# Side-chain changes in a nanobody against a DUF2283 protein

The target was a DUF2283 domain-containing protein from the Parcubacteria group.

Target sequence: MKIQYDKQADALYIYIGKGKIKKTIKAGKNTLIDMGEKDRVLGVEFYKISRSVPKEQLQSISVELPVYA

Starting nanobody, numbered sequentially along the chain: DVQLVESGGGLVHPGGSLRLSCAASGRTDDLAAMGWFRQAPGKDREFVAAIILDSGNTYYADSVQGRFTISRDNDKNSVYLQMNSLKPEDTAVYYCAATLHYIKLRDEQYYQYWGRGTQVTVSS

The predicted pose of the binder on its target:
């Protein structure tokens, strides 16, 4: 899973799946969902994200993964 | 739905200038950016320029940087591409495109709406 922040665009993109984008859905005011075949989520964009998150928090990402086995 | 109509293409001598226009109509409220792509015969379509409509931030392909200028008129839901110092290699069909995305503006996969294209020919 890749996460990309573009400071010039003030947007964050999360790559979730691989494939060709078949449609893009606007969800709420600041979120786009890119979907492929069979409505699989391929990526999510959060735009104008600095309005919701302080810029110093955009310099790092913490990931908590479940450890089950 | 969004419709895009390009105009302003034509034939011009090397070193000349052209101005392309693209008018957007329909459900344009959610558009984040508009841009231009071009396709020469036998080649892949390539990014030319893009502009974020609310901020005015611009992006250019390296091959056109300094020669082409993208601009917008939000009251007319239109974008323009001023093309100066034209070269034979600029010959292509130029497509207007529009997207809901603020990021990945150089990648045609992230544009949802496309015009029919307008021919630009740079020749002696």
């Amino acid at each position: 899973m890749k996460i990309q922040y573009d400071k010039q665009a003030d947007a964050l993109y999360i790559y979730i799946g691989k494939g060709k984008i078949k449609k893009t859905i606007k969800a709420g005011k600041n979120t786009l969902i890119d979907m492929g075949e069979k409505d699989r989520v391929l990526g999510v964009e959060f735009y104008k994200i600095s309005r919701s998150v302080p810029k110093e928090q955009l310099q790092s990402i913490s990931v908590e993964l479940p450890v089950y086995a | 739905d969004v419709q895009l109509v390009e105009s302003g293409g034509g034939l011009v001598h090397p070193g000349g200038s052209l101005r392309l226009s693209c008018a957007a109509s329909g459900r344009t409220d959610d558009l984040a950016a508009m841009g231009w792509f071009r396709q020469a015969p036998g080649k892949d379509r390539e990014f030319v320029a893009a502009i974020i409509l609310d901020s005015g931030n611009t992006y250019y392909a390296d091959s056109v940087q300094g020669r082409f200028t993208i601009s917008r008129d939000n009251d007319k839901n239109s974008v323009y591409l001023q093309m100066n110092s034209l070269k034979p290699e600029d010959t292509a069909v130029y497509y207007c495109a529009a997207t809901l995305h603020y990021i990945k503006l150089r990648d045609e996969q992230y544009y949802q709406y496309w015009g029919r294209g307008t021919q630009v020919t740079v020749s002696s």

All structures and binding effects described here came from computation rather than measurement.

## Trial 1: D54S+Y59T

D54S+Y59T left predicted binding essentially unchanged, and the starting design was kept. In the binder's CDR2 loop, Asp54 had formed a salt bridge with target Lys48, and Tyr59 had rested against target Gln8. The smaller serine and threonine gave up both interactions, which suggested that neither was essential.

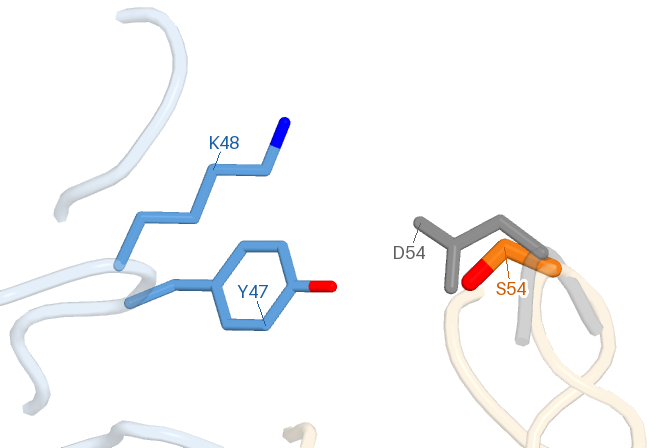
D54S near target Tyr47 and Lys48, with the old side chain gray, the new one orange and target residues blue. These views use one predicted model apiece and draw its polar contacts as dashes; the discussion ignores those that don't recur across predictions.

## Trial 2: Y59N+Y102D+I103N

Predicted binding was weaker with Y59N+Y102D+I103N, and the changes were dropped. The complex could not be modelled reliably, leaving only the old contacts as a guide. In CDR3, Tyr102 had lain against target Tyr47 and Lys48, while Ile103 sat among target Asp6, Ala11, Tyr13 and Glu45. Polar replacements may have sacrificed that packing, and Asp102 would have brought negative charge toward target Glu45.

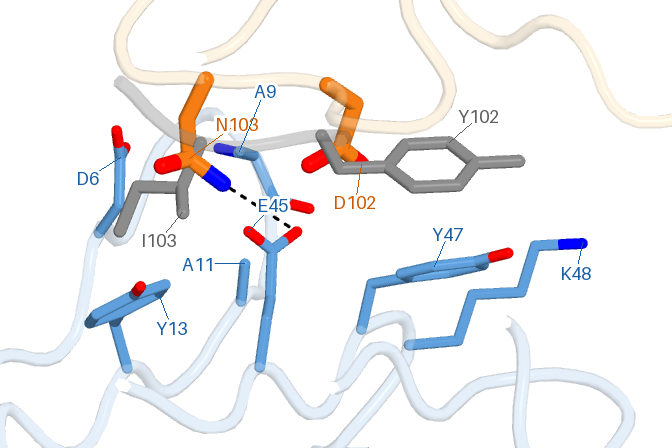
I103N and Y102D with target Asp6, Tyr13, Glu45 and Tyr47.

## Trial 3: N57Q+Y102L+I103L

N57Q+Y102L+I103L ranked about level with the starting design and was not adopted. Binder Leu102 preserved the backbone hydrogen bond to target Glu45 and the contact with Tyr47, while binder Leu103 occupied much the same site as isoleucine. Binder Gln57 gained a hydrogen bond to target Gln8, but the salt bridge to target Lys48 disappeared. Both CDR3 positions appeared to tolerate a nonpolar substitute that maintained packing.

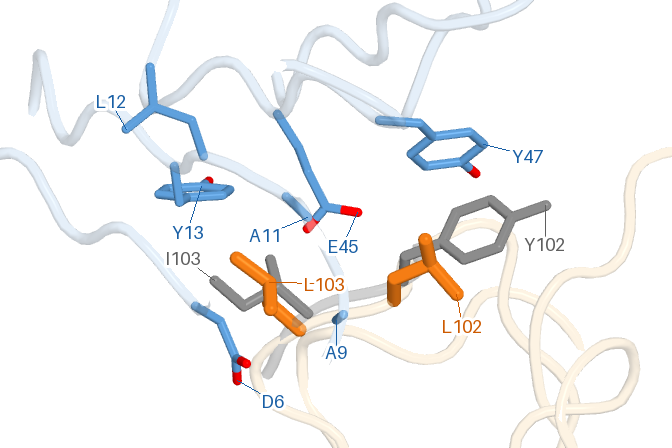
I103L and Y102L with target Ala11, Leu12, Tyr13, Glu45 and Tyr47.

## Trial 4: D29F+N57S

D29F+N57S improved predicted binding and became the best design so far. Binder Ser57 settled against target Gln8, which asparagine had only grazed. Position 29, in CDR1, had no lasting contact with the target as either aspartate or phenylalanine. These small differences did not clearly explain the gain, and neither change could be credited alone.

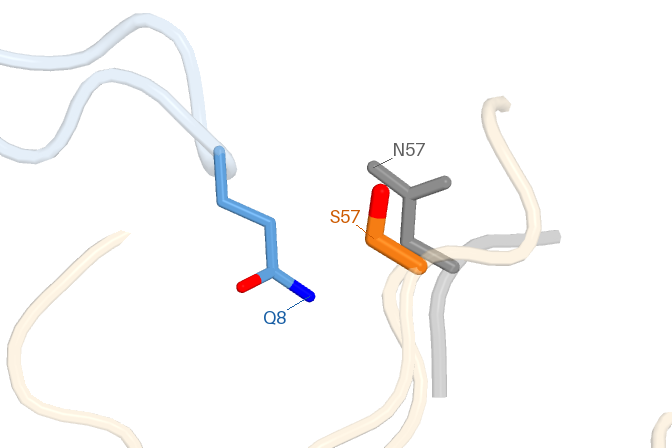
N57S beside target Gln8.

## Trial 5: D30Y+Y59N

With D30Y+Y59N, predicted binding was greatly reduced, and the pair was discarded. Asp30 in CDR1 had made a salt bridge with target Lys26. Tyrosine still touched the lysine but could not complement its charge. Binder Asn59 lost hold of target Gln8, and contacts with target Ala9 and Lys48 also vanished. The broken charge pair at Lys26 was a plausible cause, although the losses extended beyond it.

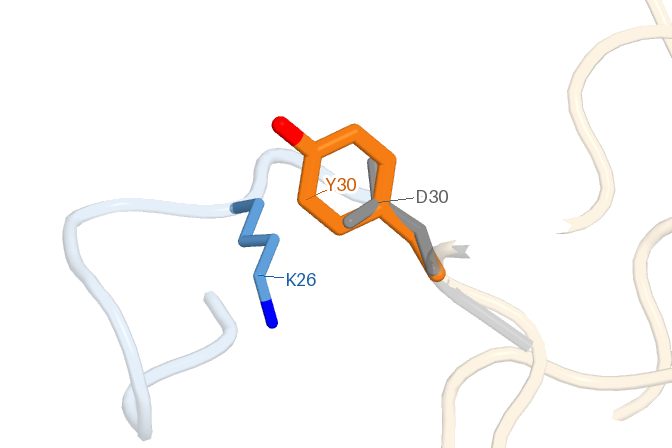
D30Y beside target Lys26.

## Trial 6: Y102H+I103T+Y110F

Y102H+I103T+Y110F ranked higher than the best design so far and replaced it. Binder His102 kept its contact with target Tyr47 and its backbone bond to Glu45, and added a side-chain hydrogen bond to that glutamate. Binder Thr103 retained most of isoleucine's packing while hydrogen-bonding to target Asp6 and, through the backbone, Glu45. Binder Phe110 lay against target Tyr13 and Ile21 as tyrosine had.

Threonine is branched like isoleucine but carries a hydroxyl, so it may have suited a site that mixes acidic and nonpolar groups. The individual contributions of the three changes were not separated.

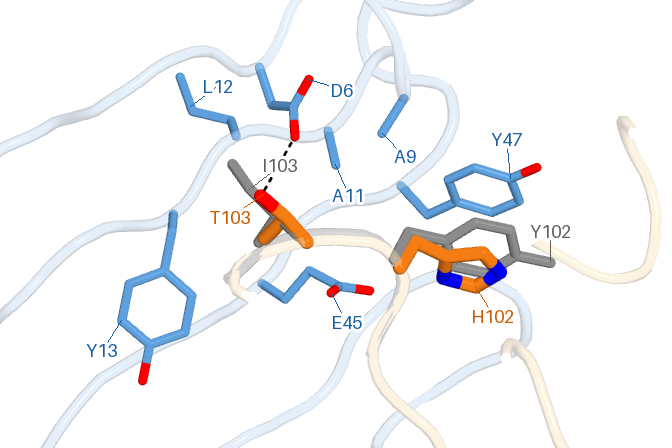
I103T and Y102H with target Asp6, Ala11, Tyr13, Glu45 and Tyr47.

## Trial 7: Y59R+H102V+K104Y

Y59R+H102V+K104Y was inferior by the score and was set aside. Binder Arg59 gained a salt bridge to target Asp6, and binder Tyr104 preserved lysine's hydrogen bonds to target Gln4 and Tyr15. However, binder Val102 could offer no side-chain bond to target Glu45, and binder Thr103 lost its bond to target Asp6 and its packing against Tyr13. The new salt bridge may have come at the expense of more useful CDR3 interactions.

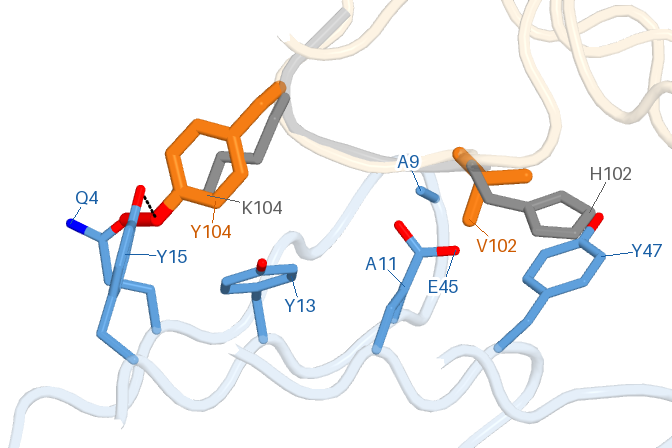
K104Y and H102V with target Gln4, Tyr13, Tyr15, Glu45 and Tyr47.

## Trial 8: D54E+Y59F+T103R

Predicted binding was much weaker after D54E+Y59F+T103R, which was not kept. No dependable arrangement of the complex emerged. Beforehand, binder Asp54 had hydrogen-bonded to target Tyr47, and binder Thr103 had fitted among target Asp6, Ala11, Tyr13 and Glu45. The CDR2 changes were chemically conservative, making the far longer arginine the likeliest problem, despite a charge that complemented the nearby acids.

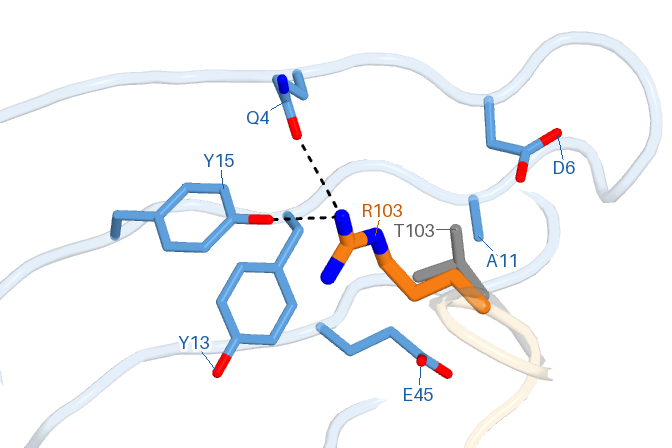
T103R with target Asp6, Ala11, Tyr13 and Glu45.

## Trial 9: D30R+Y59S+T103K

D30R+Y59S+T103K ranked far lower than the best design so far and was rejected. The binder's placement was again too uncertain to reveal new contacts. Its Arg30 would have faced target Lys26 with a like charge where a salt bridge had been, and its Lys103 may have been too long for threonine's site. Serine also removed the ring that had met target Gln8.

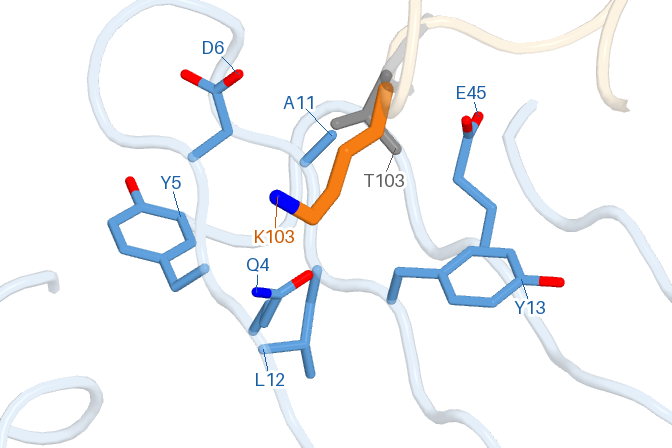
T103K with target Asp6, Ala11, Tyr13 and Glu45.

## Trial 10: Y59L+Y111F+Q112M

Predicted binding was stronger with Y59L+Y111F+Q112M, which became the best design so far. Met112 in CDR3 packed against target Thr24, which glutamine had only brushed in the preceding best design. Binder Leu59 scarcely reached target Gln8, but binder Ser57 now hydrogen-bonded to it, and binder His101 regained a bond to target Glu45. Binder position 111 made no persistent contact with either ring. The gain may have come from methionine's flexible nonpolar chain, the neighboring adjustments, or both.

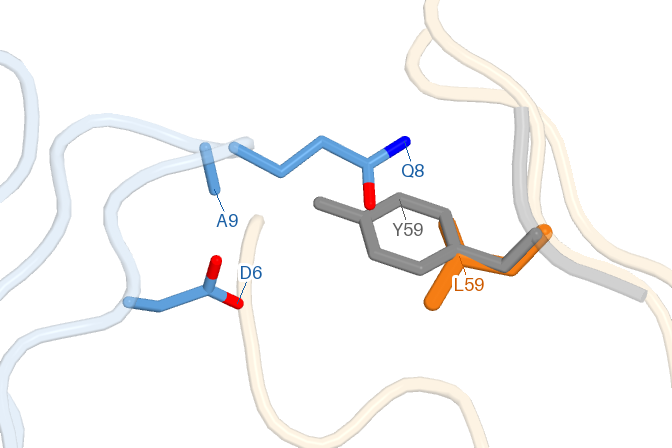
Y59L near target Asp6, Gln8 and Ala9.

## Trial 11: A33S+S57N

A33S+S57N made no appreciable difference to predicted binding and was not carried forward. Position 33 in CDR1 had no stable target contact before or after. Binder Asn57 still hydrogen-bonded to target Gln8, now at its backbone, so either small polar residue appeared able to serve there.

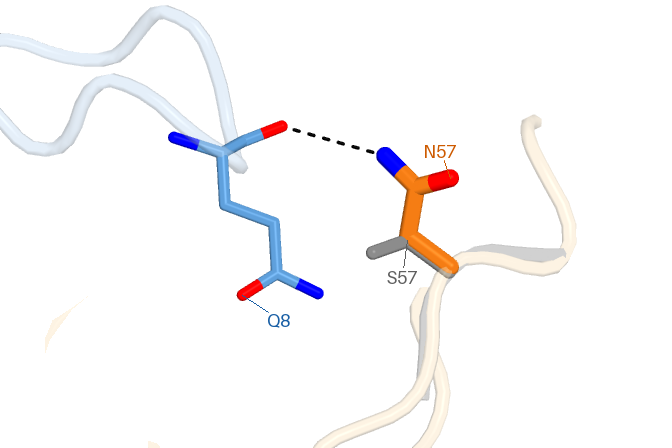
S57N beside target Gln8.

## Trial 12: L59Y+H102Y+T103V

L59Y+H102Y+T103V sharply reduced predicted binding, so the best design so far stood. Binder Tyr59 and Tyr102 recovered their packing against target Gln8 and Lys48, respectively, but histidine's side-chain bond to target Glus45 was gone. Binder Val103 touched the same residues as threonine without its hydrogen bonds to target Asp6 and Glu45. Since valine nearly matches threonine in shape, the result suggested that polar bonding mattered here, although CDR2 also lost bonds to target Tyr47 and Gln8.

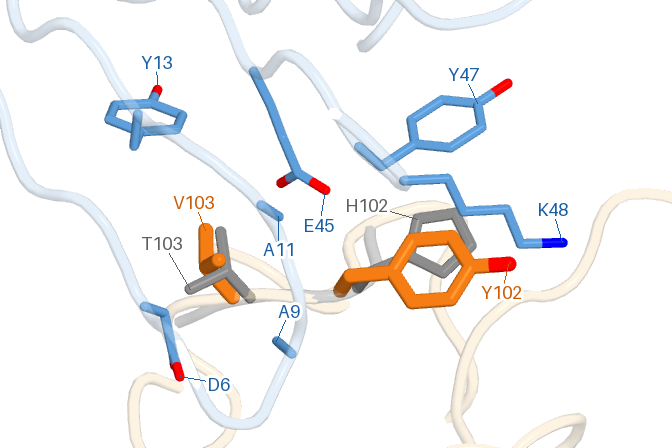
T103V and H102Y with target Asp6, Tyr13, Glu45, Tyr47 and Lys48.

## Trial 13: L59Y+F110L

By the score, L59Y+F110L was far inferior, and it was discarded. Binder Leu110 still reached target Ile21 but lost phenylalanine's contact with target Tyr13. Binder Tyr59 gained hydrogen bonds to target Asp6 and the Ala9 backbone, while binder Ser57 lost its bond to Gln8 and binder Thr103 its packing against Asp6. Removing the ring at position 110 may have been costly, but tyrosine may also have disturbed nearby interactions.

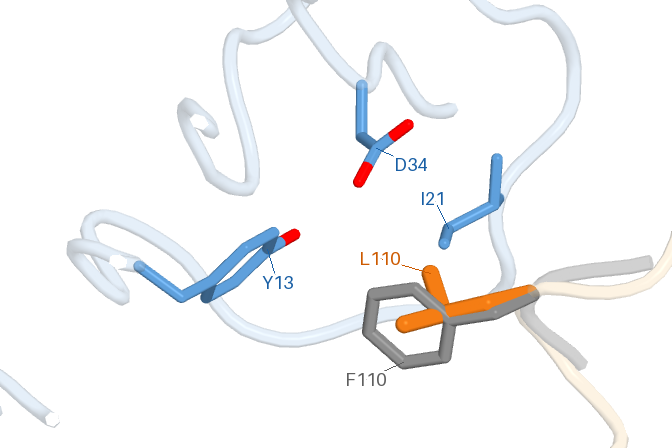
F110L with target Tyr13, Ile21 and Asp34.

## Trial 14: D54N+L100P+F110L

D54N+L100P+F110L ranked lower and was not retained. Binder Asn54 lost aspartate's contacts with target Tyr47, and other CDR2 contacts with target Gln8 and Ala9 fell away. Binder Pro100 still met target Leu32, and this time binder Leu110 touched both target Tyr13 and Ile21. The visible losses therefore lay in CDR2, though proline's rigidity or the missing aromatic ring could have contributed.

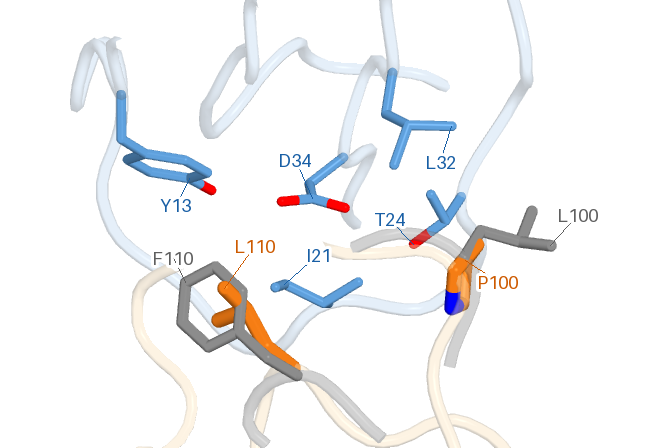
F110L and L100P with target Tyr13, Ile21 and Leu32.

## Trial 15: I52S+S57N

Predicted binding was about the same with I52S+S57N, and the best design so far remained in place. Binder Ser52 gave up isoleucine's contact with target Ala9, and binder Asn57 only skimmed target Gln8. The backbone bond from binder Thr58 to Gln8 also disappeared, as did the packing of binder Asp54 against target Tyr47. As in the first trial, CDR2 seemed able to shed some contacts cheaply.

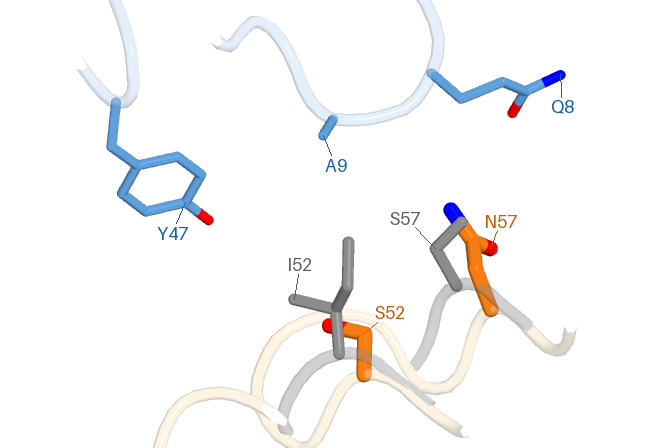
S57N and I52S with target Gln8, Ala9 and Tyr47.

## Trial 16: T103S+F110Y

T103S+F110Y weakened predicted binding and was dropped. Binder Ser103 hydrogen-bonded to target Glu45 but lost threonine's bond to Asp6 and its packing in the surrounding site. Binder Tyr110 kept the same partners as phenylalanine. The contacts thus pointed to threonine's methyl group as useful alongside its hydroxyl, although a cost from tyrosine could not be excluded.

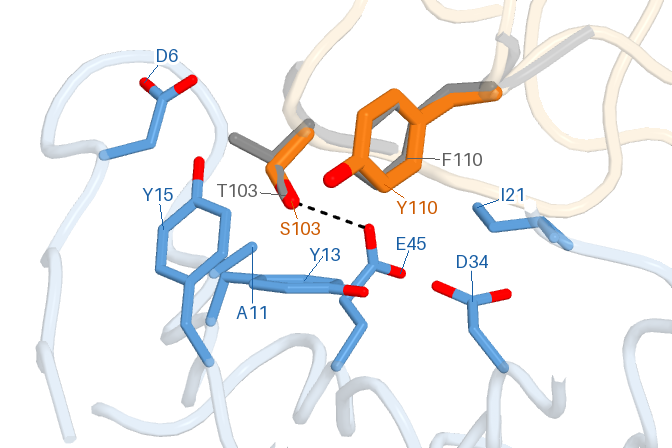
T103S and F110Y with target Asp6, Ala11, Tyr13, Ile21 and Glu45.

## Trial 17: D30N+Q109N+F110M

Predicted binding was reduced by D30N+Q109N+F110M, and none of the changes was kept. Binder Asn30 replaced the salt bridge to target Lys26 with a hydrogen bond. Binder Asn109, a carbon shorter than glutamine, no longer bonded to the backbone of target Ile21. Binder Met110 touched target Tyr13 but not Ile21. Losing both the charge pair and the hold on Ile21 offered a reasonable explanation.

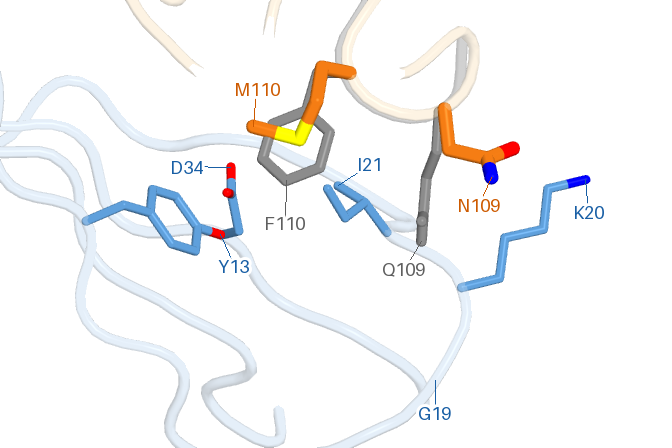
F110M and Q109N with target Tyr13, Gly19, Lys20 and Ile21.

## Trial 18: H101Y+T103D+F110W

H101Y+T103D+F110W ranked much lower and was rejected. Binder Asp103 placed a negative charge close to target Glu45 and lacked threonine's hydrogen bond to Asp6. Binder Tyr101 bonded to target Thr24 and Asp34 but no longer to Glu45, while binder Trp110 maintained contact with target Tyr13 and Ile21. Binder Lys104 lost its bonds to target Gln4 and Tyr15. Charge repulsion probably contributed, and the larger rings may have shifted the loop.

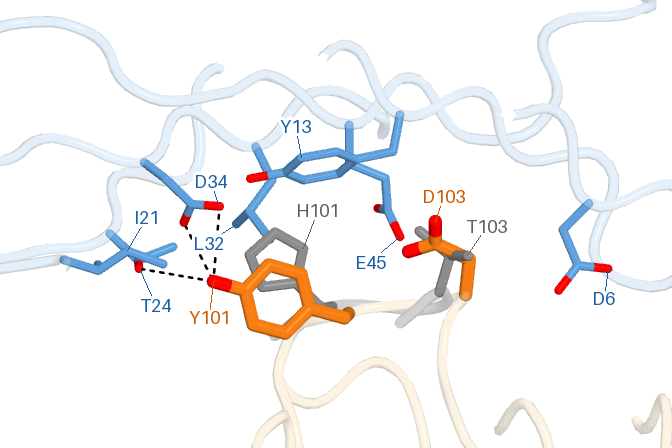
H101Y and T103D with target Asp6, Tyr13, Thr24, Asp34 and Glu45.

## Trial 19: L59P+T103R

L59P+T103R gave far weaker predicted binding and was not adopted. Binder Arg103 reached target Gln4 and Tyr15, abandoning threonine's contacts with Asp6, Ala11 and Glu45 instead of pairing with either acid. Binder Pro59 had no stable partner, and CDR2 lost contacts with target Gln8, Ala9 and Tyr47. Arginine again seemed too long for the site, though proline may have added to the penalty.

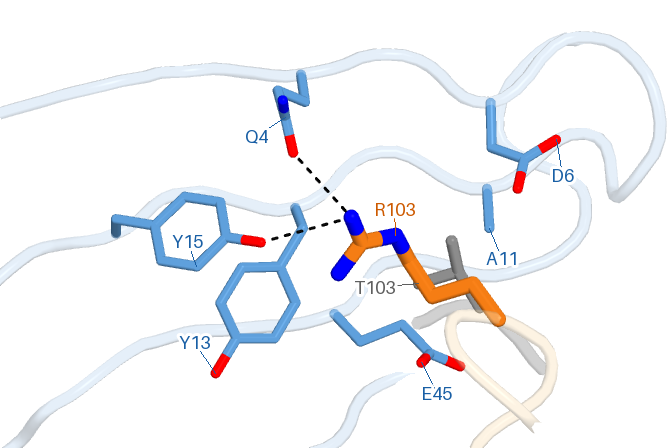
T103R with target Gln4, Asp6, Tyr13, Tyr15 and Glu45.

## The final design and what the predictions favored

The best design overall came from trial 10 and carried D29F+N57S+Y59L+Y102H+I103T+Y110F+Y111F+Q112M. It ranked far higher than the start, and its interface was predicted with moderate confidence.

Final sequence: DVQLVESGGGLVHPGGSLRLSCAASGRTFDLAAMGWFRQAPGKDREFVAAIILDSGSTLYADSVQGRFTISRDNDKNSVYLQMNSLKPEDTAVYYCAATLHHTKLRDEQFFMYWGRGTQVTVSS

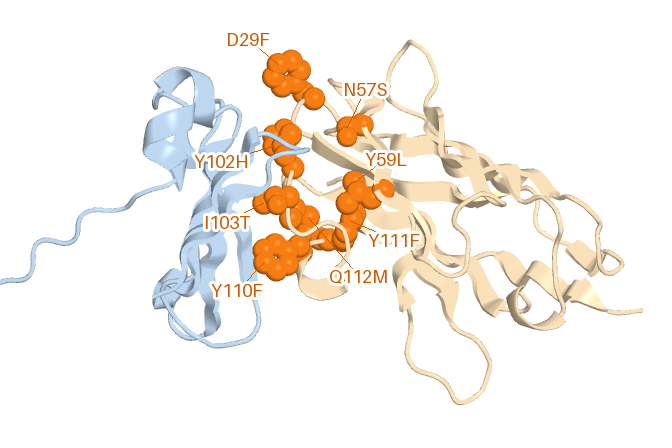
The final complex, with the target pale blue, the binder pale orange and side chains that differ from the start as orange spheres.

Because changes always came in groups, the preferences at single positions remained inferences. The predictions favored an interface centered on CDR3, with hydrogen-bond donors facing the target's acids: binder His101 at Asp34 and Glu45, binder His102 at Glu45, and binder Thr103 at Asp6. Position 103 seemed best served by a compact, branched side chain that could both pack and donate a hydrogen bond. Designs with arginine, lysine or aspartate there all ranked far lower.

Around that center, the favored binder placed Leu100 against target Leu32, Lys104 at target Gln4 and Tyr15, and Met112 against target Thr24. It had a glutamine at 109 long enough to reach the backbone of target Ile21, a phenylalanine at 110 spanning target Tyr13 and Ile21, and a negative charge at 30 opposite target Lys26. CDR2 was more forgiving, with small polar residues at 57 sufficient beside target Gln8. The predictions argued against removing the charge at binder position 30, giving up the ring at 110, or gaining CDR2 contacts at the expense of the CDR3 core.